# Side-chain substitutions in a minibinder against a carrier domain

The starting design was a 93-residue helical minibinder directed at a carrier domain-containing protein from Candidatus Paceibacterota.

Target: MTAAAAILAQVSNTIAEITGNDIEEVVAEALFEDDLGMSELELEKVIRTLNKKLGINLQLETVLSEGIEDVGALAQMVAEETELG

Starting design: GLAALEAEIEALLQEFRRLKAMPPSGEVQREIRELKVIIRALRSERHFLTYLAKRAARGGPGDAARAYRRLRRRRRRVLREMYRKQLGVPYPP

Computed backbone of the complex, before any changes:
């Protein structure tokens, strides 16, 4: 499993756990609000959980400012921050 | 465009990897810190441009323009804080 695929799986699992969506629905193309019904509060909780699991420090305000609206985009951002470590 | 931005990011990542492989020193660590901020700022811009391109592809240039206007103040605030907090320099206007 590539590092990118491992990060995507980690992000998808975290989203499923916090939102209650079936993991099969949390695909890279899934839109947070329109496809997954995710609130901004739930997104913040996902970000905080990923920060703890991966030892990074993404800010909700930064994520929102970049127009991160789907699972794959968040996963890419997470992978990039992990790389800079 | 996006291709030029991605090439610049990759060049900076190569320099980041070079510095990370060097013996630690105060100067090396300072250079790493400064480079991380620049890489983050460019990646932030790349993500935003990608978002605008997705909006334009789905809803046309008008949708991209509205998406830009909705986020422009938040974008400026975030970039300003990124440079101020990490390097102590103002973000260009």
């Amino acid at each position: 499993m590539t590092a990118a695929a491992a990060i995507l799986a980690q992000v998808s699992n975290t989203i499923a756990e916090i939102t209650g969506n079936d993991i099969e629905e949390v695909v890279a193309e899934a839109l947070f609000e329109d496809d997954l019904g995710m609130s901004e509060l739930e997104l913040e909780k996902v970000i905080r959980t990923l920060n703890k699991k991966l030892g990074i420090n993404l800010q909700l305000e930064t994520v929102l400012s970049e127009g991160i609206e789907d699972v794959g985009a968040l996963a890419q951002m997470v992978a990039e921050e992990t790389e800079l470590g | 465009g996006l291709a030029a931005l991605e090439a610049e990011i990759e060049a900076l990542l190569q320099e980041f990897r070079r510095l990370k492989a060097m013996p630690p020193s105060g100067e090396v660590q300072r250079e790493i810190r400064e480079l991380k901020v620049i890489i983050r700022a460019l990646r932030s811009e790349r993500h935003f441009l990608t978002y605008l391109a997705k909006r334009a592809a789905r809803g046309g240039p008008g949708d991209a323009a509205r998406a830009y206007r909705r986020l422009r103040r938040r974008r400026r605030r975030v970039l300003r804080e990124m440079y101020r907090k990490q390097l102590g320099v103002p973000y260009p206007p």

Nothing was tested at the bench: all structures and effects on binding are computed predictions.

The binder laid its second helix across an acidic surface. Its His47 packed against target Glu66, Ile68, Gln76 and Met77 and hydrogen-bonded to Glu80. Along that helix, Arg40, Arg43, Arg46, Lys54 and Arg55 paired with target Glu81, Glu83, Glu80, Asp70 and Glu69, respectively. At one end, binder Phe16, Ile39 and Arg40 gathered around target Leu84, while the third helix covered the target from Glu61 to Ser65. Each design below was compared with its parent sequence, the best found up to that point.

## R74L/R77H/V78H

R74L/R77H/V78H was a predicted regression from the parent sequence. Both arginines had formed salt bridges with target Glu61, and Val78 had packed against it. Leu74 and His78 still packed nearby, but losing the charge pairing probably left this edge less secure.

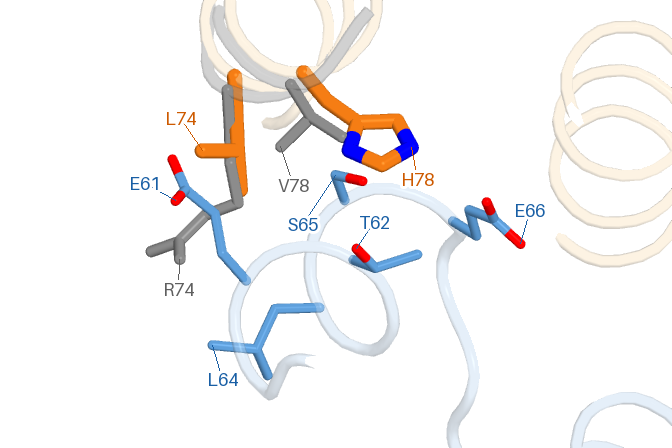
V78H and R74L near target Glu61, Thr62, Leu64 and Ser65, with old side chains gray, new ones orange and target residues blue. These views use one predicted model apiece and draw its polar contacts as dashes; a bond that most other predictions lack is treated as absent in the text.

## R43Q/Y51R/L71I

The R43Q/Y51R/L71I substitutions sharply reduced predicted affinity. Gln43 still packed on target Glu80 but lacked arginine's hydrogen bond to that backbone and its salt bridge to Glu83. Arg51 gained a bridge to target Glu69, apparently too little compensation, while Ile71 made no lasting contact.

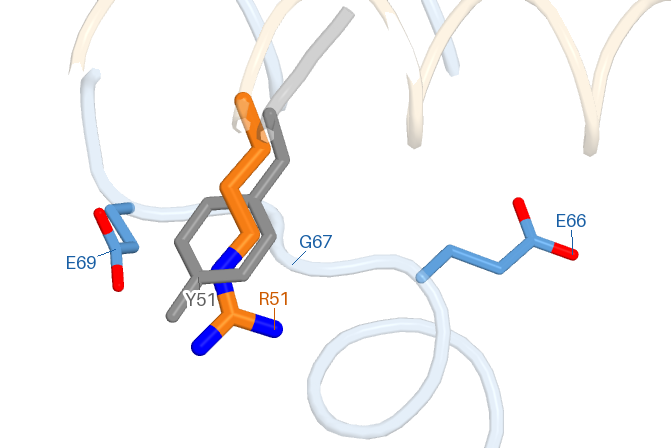
Y51R beside target Glu66, Gly67 and Glu69.

## L13M/F16S/R55T

With L13M/F16S/R55T, the design was predicted to bind about as tightly as its parent, which was retained. Ser16 gave up packing on target Leu84, and Thr55 the bridge to Glu69. The flexible Met13 reached target Glu83 and Leu84, perhaps offsetting those losses.

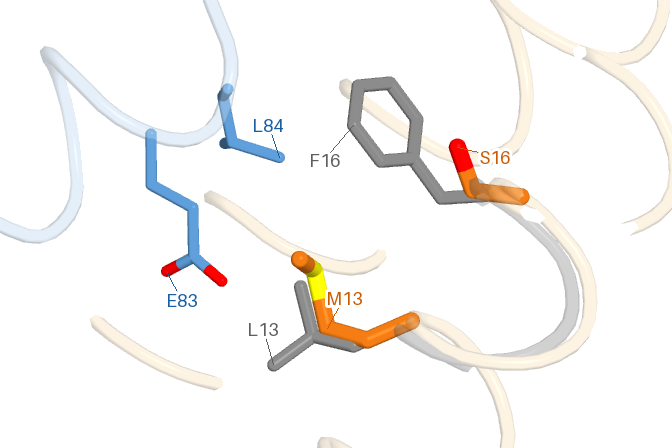
L13M and F16S beside target Glu83 and Leu84.

## F16L/F48Y/R75K

The model suggested that F16L/F48Y/R75K greatly hindered recognition. Although chemically conservative, each substitution weakened a packing contact: Leu16 with target Leu84, Tyr48 with Glu66 and Lys75 with Ser65. Side-chain shape therefore seemed to matter alongside charge.

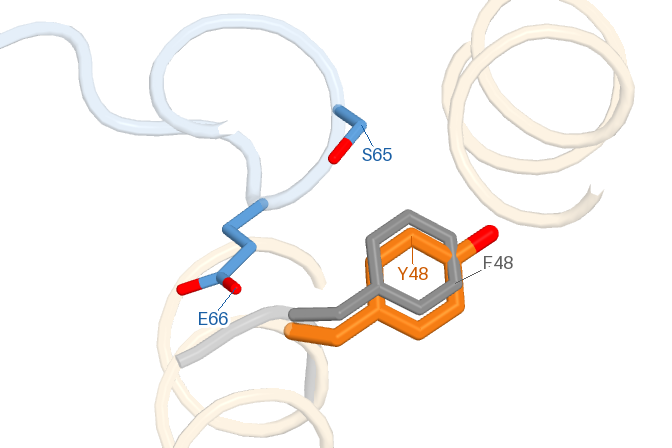
F48Y beside target Ser65 and Glu66.

## R43M/S44P/V78Y

R43M/S44P/V78Y represented a large computed step backward. Met43 kept arginine's packing on target Glu80 without its polar bonds. Pro44 lost serine's hydrogen bond to target Glu66 and may have strained the helix, while Tyr78 no longer packed on target Glu61.

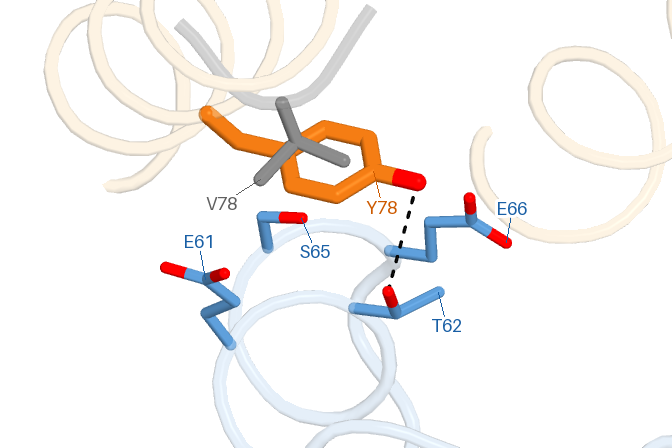
V78Y near target Glu61, Thr62, Ser65 and Glu66.

## Q14A/Y51A/R72H

The Q14A/Y51A/R72H substitutions enhanced predicted affinity, and this design became the parent sequence. Positions 14 and 72 lay outside the interface. Ala51 kept tyrosine's contact with target Gly67 but not with Glu69. Elsewhere, Arg43 gained a bridge to target Glu80, Arg58 reached target Leu31, and Arg75 packed on target Glu66. Removing the ring may have let the helices settle, although its effect was not isolated.

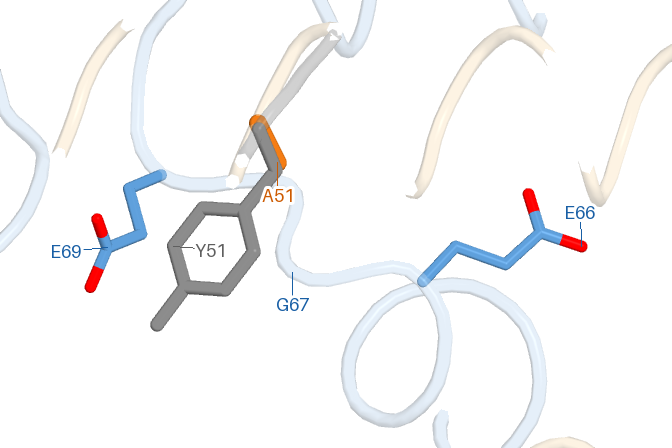
Y51A beside target Glu66, Gly67 and Glu69.

## F16H/Q29E/V37T

Evaluation of F16H/Q29E/V37T predicted a far looser binder than the parent. The more polar His16 only grazed target Leu84, and the bonds from Arg17 to target Glu83, Lys36 to the Leu84 backbone and Arg43 to Glu80 disappeared. Glu29 and Thr37 lay off the interface, though added negative charge could be unwelcome near an acidic target.

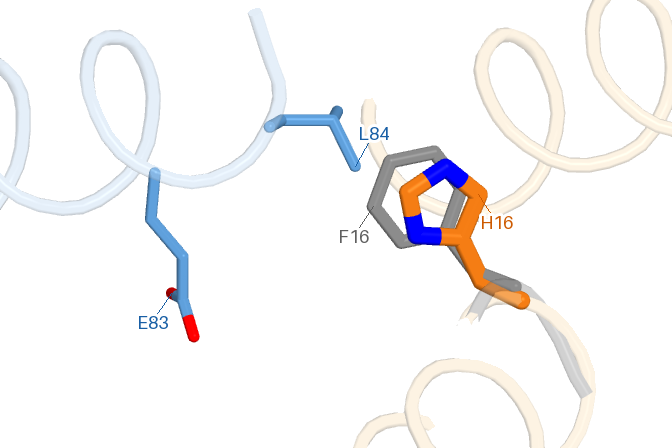
F16H beside target Glu83 and Leu84.

## F16A/S44H/V78T

In the model, F16A/S44H/V78T strongly impaired recognition. Ala16 could not reach target Leu84, His44 lost the hydrogen bond to Glu66, and Thr78 relinquished packing on Glu61 and Thr62. Because removing Phe16 had been tolerated alongside Met13, its loss was not necessarily the cause.

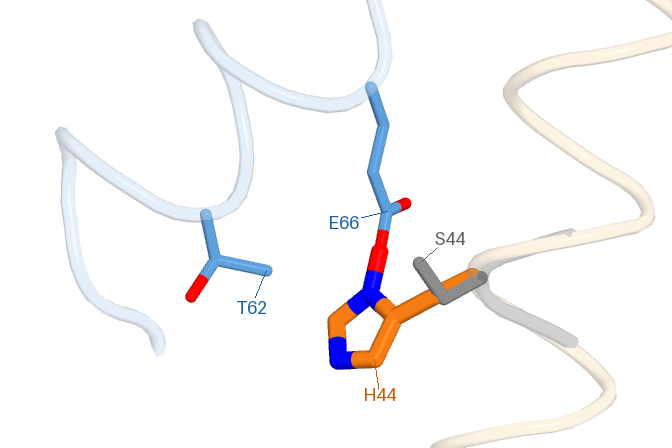
S44H near target Thr62 and Glu66.

## E31R/I38R/R76Y

E31R/I38R/R76Y was a predicted improvement and was carried forward as the parent sequence. None of these positions held a steady target contact before or after, so contacts did not explain the gain. The higher net positive charge may have complemented the acidic target.

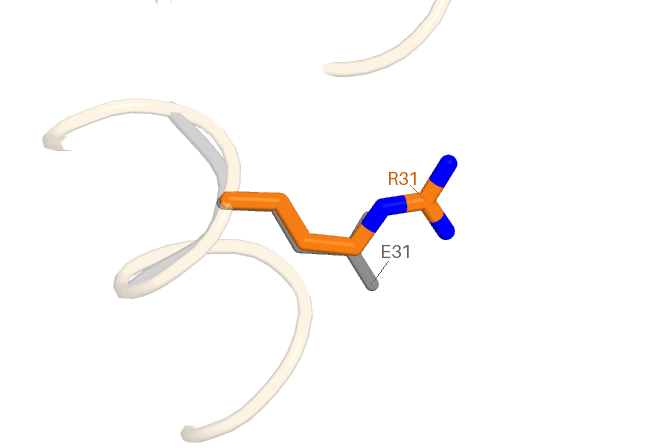
E31R, with no target residue close enough to be drawn.

## L71T/R74K/R75P

The L71T/R74K/R75P substitutions lowered predicted affinity severely. Lys74, though still positive, did not preserve the bridge to target Glu61. Pro75 lost the packing on target Ser65 and Glu66 and probably disturbed the third helix, since Val78 also disengaged. Position 71 remained marginal.

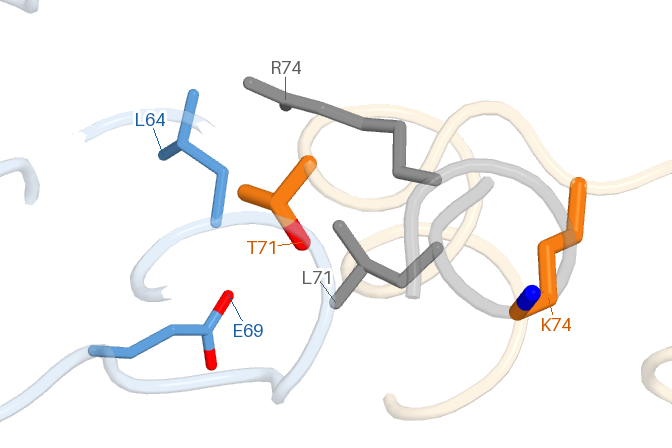
L71T and R74K near target Leu64 and Glu69, with the old binder overlaid on the new pose.

## R43H/F48H/R75Q

The R43H/F48H/R75Q design was computed to bind much more loosely than its parent. His43, shorter and mostly uncharged, lost the bridges to target Glu80 and Glu83, and Gln75 left the interface. His48 gained a hydrogen bond to the target Ser65 backbone, and the binder shifted toward target Asp34 and Asp35, but these new contacts apparently could not compensate.

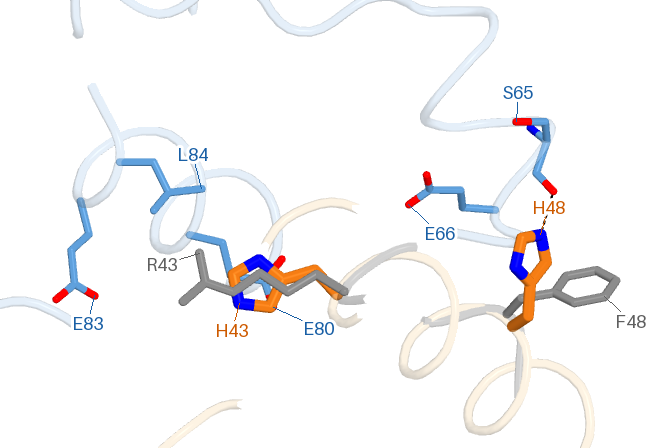
R43H and F48H near target Ser65, Glu66, Glu80, Glu83 and Leu84.

## R46H/L71T/R74H

Modelling indicated that R46H/L71T/R74H greatly weakened recognition. His46 abandoned target Glu80, and His74 packed on target Glu61 and Ser65 without a salt bridge. Thr71 made only glancing contact. Histidine appeared a poor replacement where a long, charged side chain had met a carboxylate.

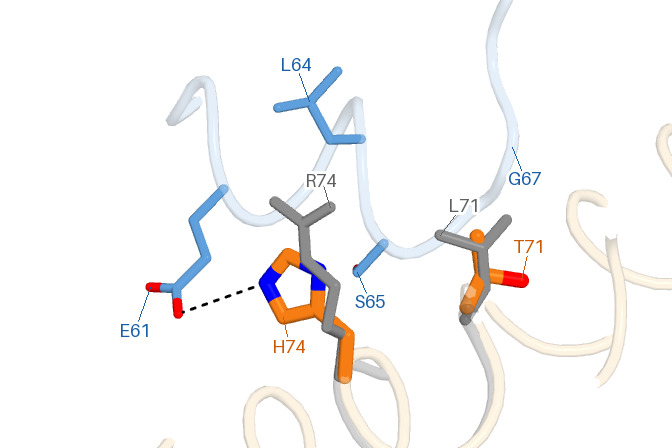
R74H and L71T near target Glu61, Leu64, Ser65 and Gly67.

## I39L/H47P/L71M

I39L/H47P/L71M was a severe predicted regression. The binder could no longer be placed reliably, so the new contacts were unknown. Pro47 was the likeliest cause, removing the central imidazole and interrupting the helix's backbone hydrogen bonding, but Leu39 and Met71 could not be excluded.

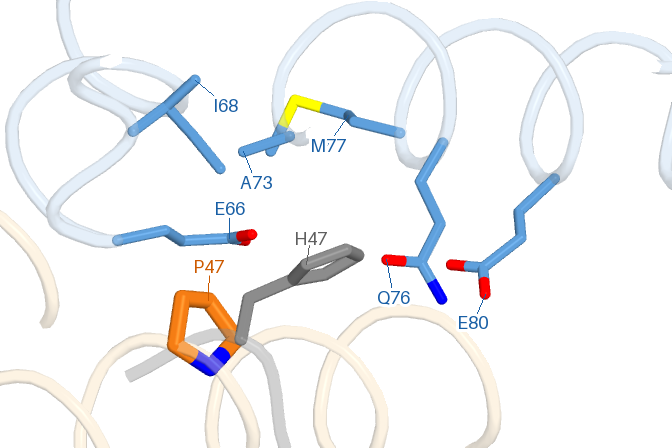
H47P near target Glu66, Ile68, Gln76, Met77 and Glu80.

## R43H/L71Y/R75N

The R43H/L71Y/R75N substitutions greatly diminished predicted affinity. Tyr71 packed on target Gly67 and hydrogen-bonded to Glu69. However, His43 again lacked arginine's polar bonds, Asn75 only brushed target Ser65 and Glu66, and binder Phe48 and Val78 lost their packing. The peripheral gain seemed outweighed.

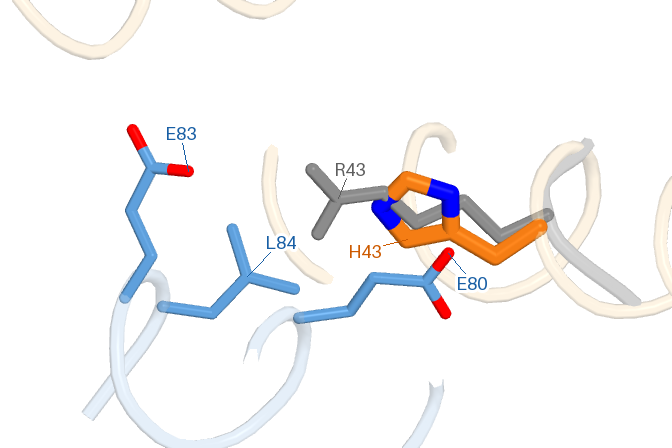
R43H beside target Glu80, Glu83 and Leu84.

## R46N/H47A/R75H

With R46N/H47A/R75H, the expected binding was far weaker than the parent's. Ala47, though well suited to a helix, kept only the contact with target Glu66, suggesting that the histidine side chain itself mattered. Neither it nor Asn46 bonded to target Glu80, and His75 scarcely reached target Ser65.

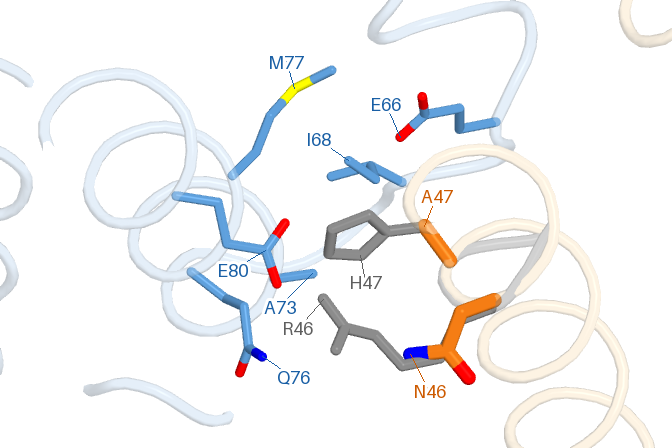
H47A and R46N near target Glu66, Ile68, Gln76, Met77 and Glu80.

## R40K/K54R/R58Y

The model suggested that R40K/K54R/R58Y hindered recognition. Lys40 preserved the contacts with target Glu81 and Leu84, and Arg54 the bridge to Asp70. Tyr58 lost arginine's packing on target Leu31 and its bridge to Glu69, the most plausible source of the decline.

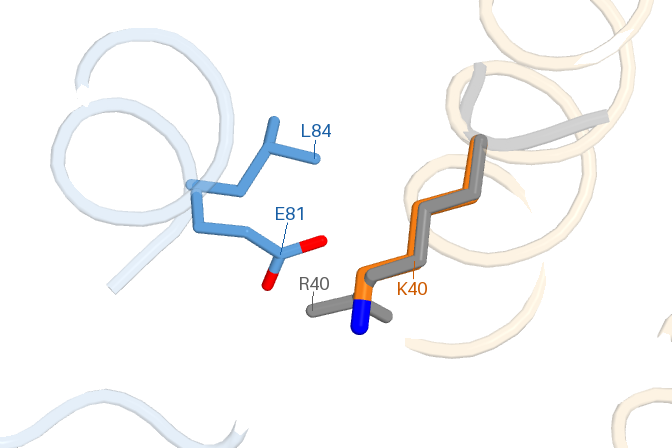
R40K beside target Glu81 and Leu84.

## What the predictions favored

The best design combined Q14A/Y51A/R72H with E31R/I38R/R76Y. It was predicted to bind far better than the starting design, with a confidently modelled interface.

Final design: GLAALEAEIEALLAEFRRLKAMPPSGEVQRRIRELKVRIRALRSERHFLTALAKRAARGGPGDAARAYRRLHRRRYRVLREMYRKQLGVPYPP

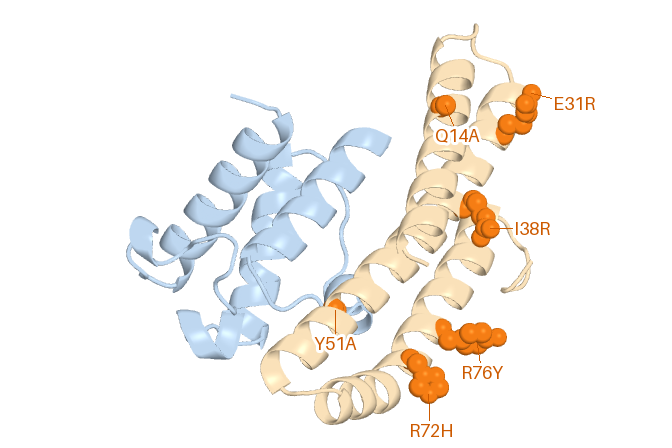
The final complex, with the target pale blue, the binder pale orange and the side chains that differ from the start as orange spheres.

Because substitutions came in groups, preferences at single positions remained inferences. The predictions favored a positively charged binder centered on His47, whose ring combined packing with a hydrogen bond to target Glu80. They favored arginine at 43 and 46 for target Glu80 and Glu83, at 58 for Leu31 and Glu69, at 74 for Glu61, and at 75 for packing on Ser65 and Glu66. Either arginine or lysine maintained the bridges from 40 and 54.

Among uncharged side chains, they favored a small hydrogen-bonding serine at 44 and phenylalanine at 48 against target Glu66, alanine at 51 over Gly67, valine at 78, and hydrophobic cover for target Leu84 from Ile39 and either Phe16 or Met13. They disfavored proline in the contacting helices, shortening or neutralizing the key arginines, and trading the central bonds for new contacts at the rim.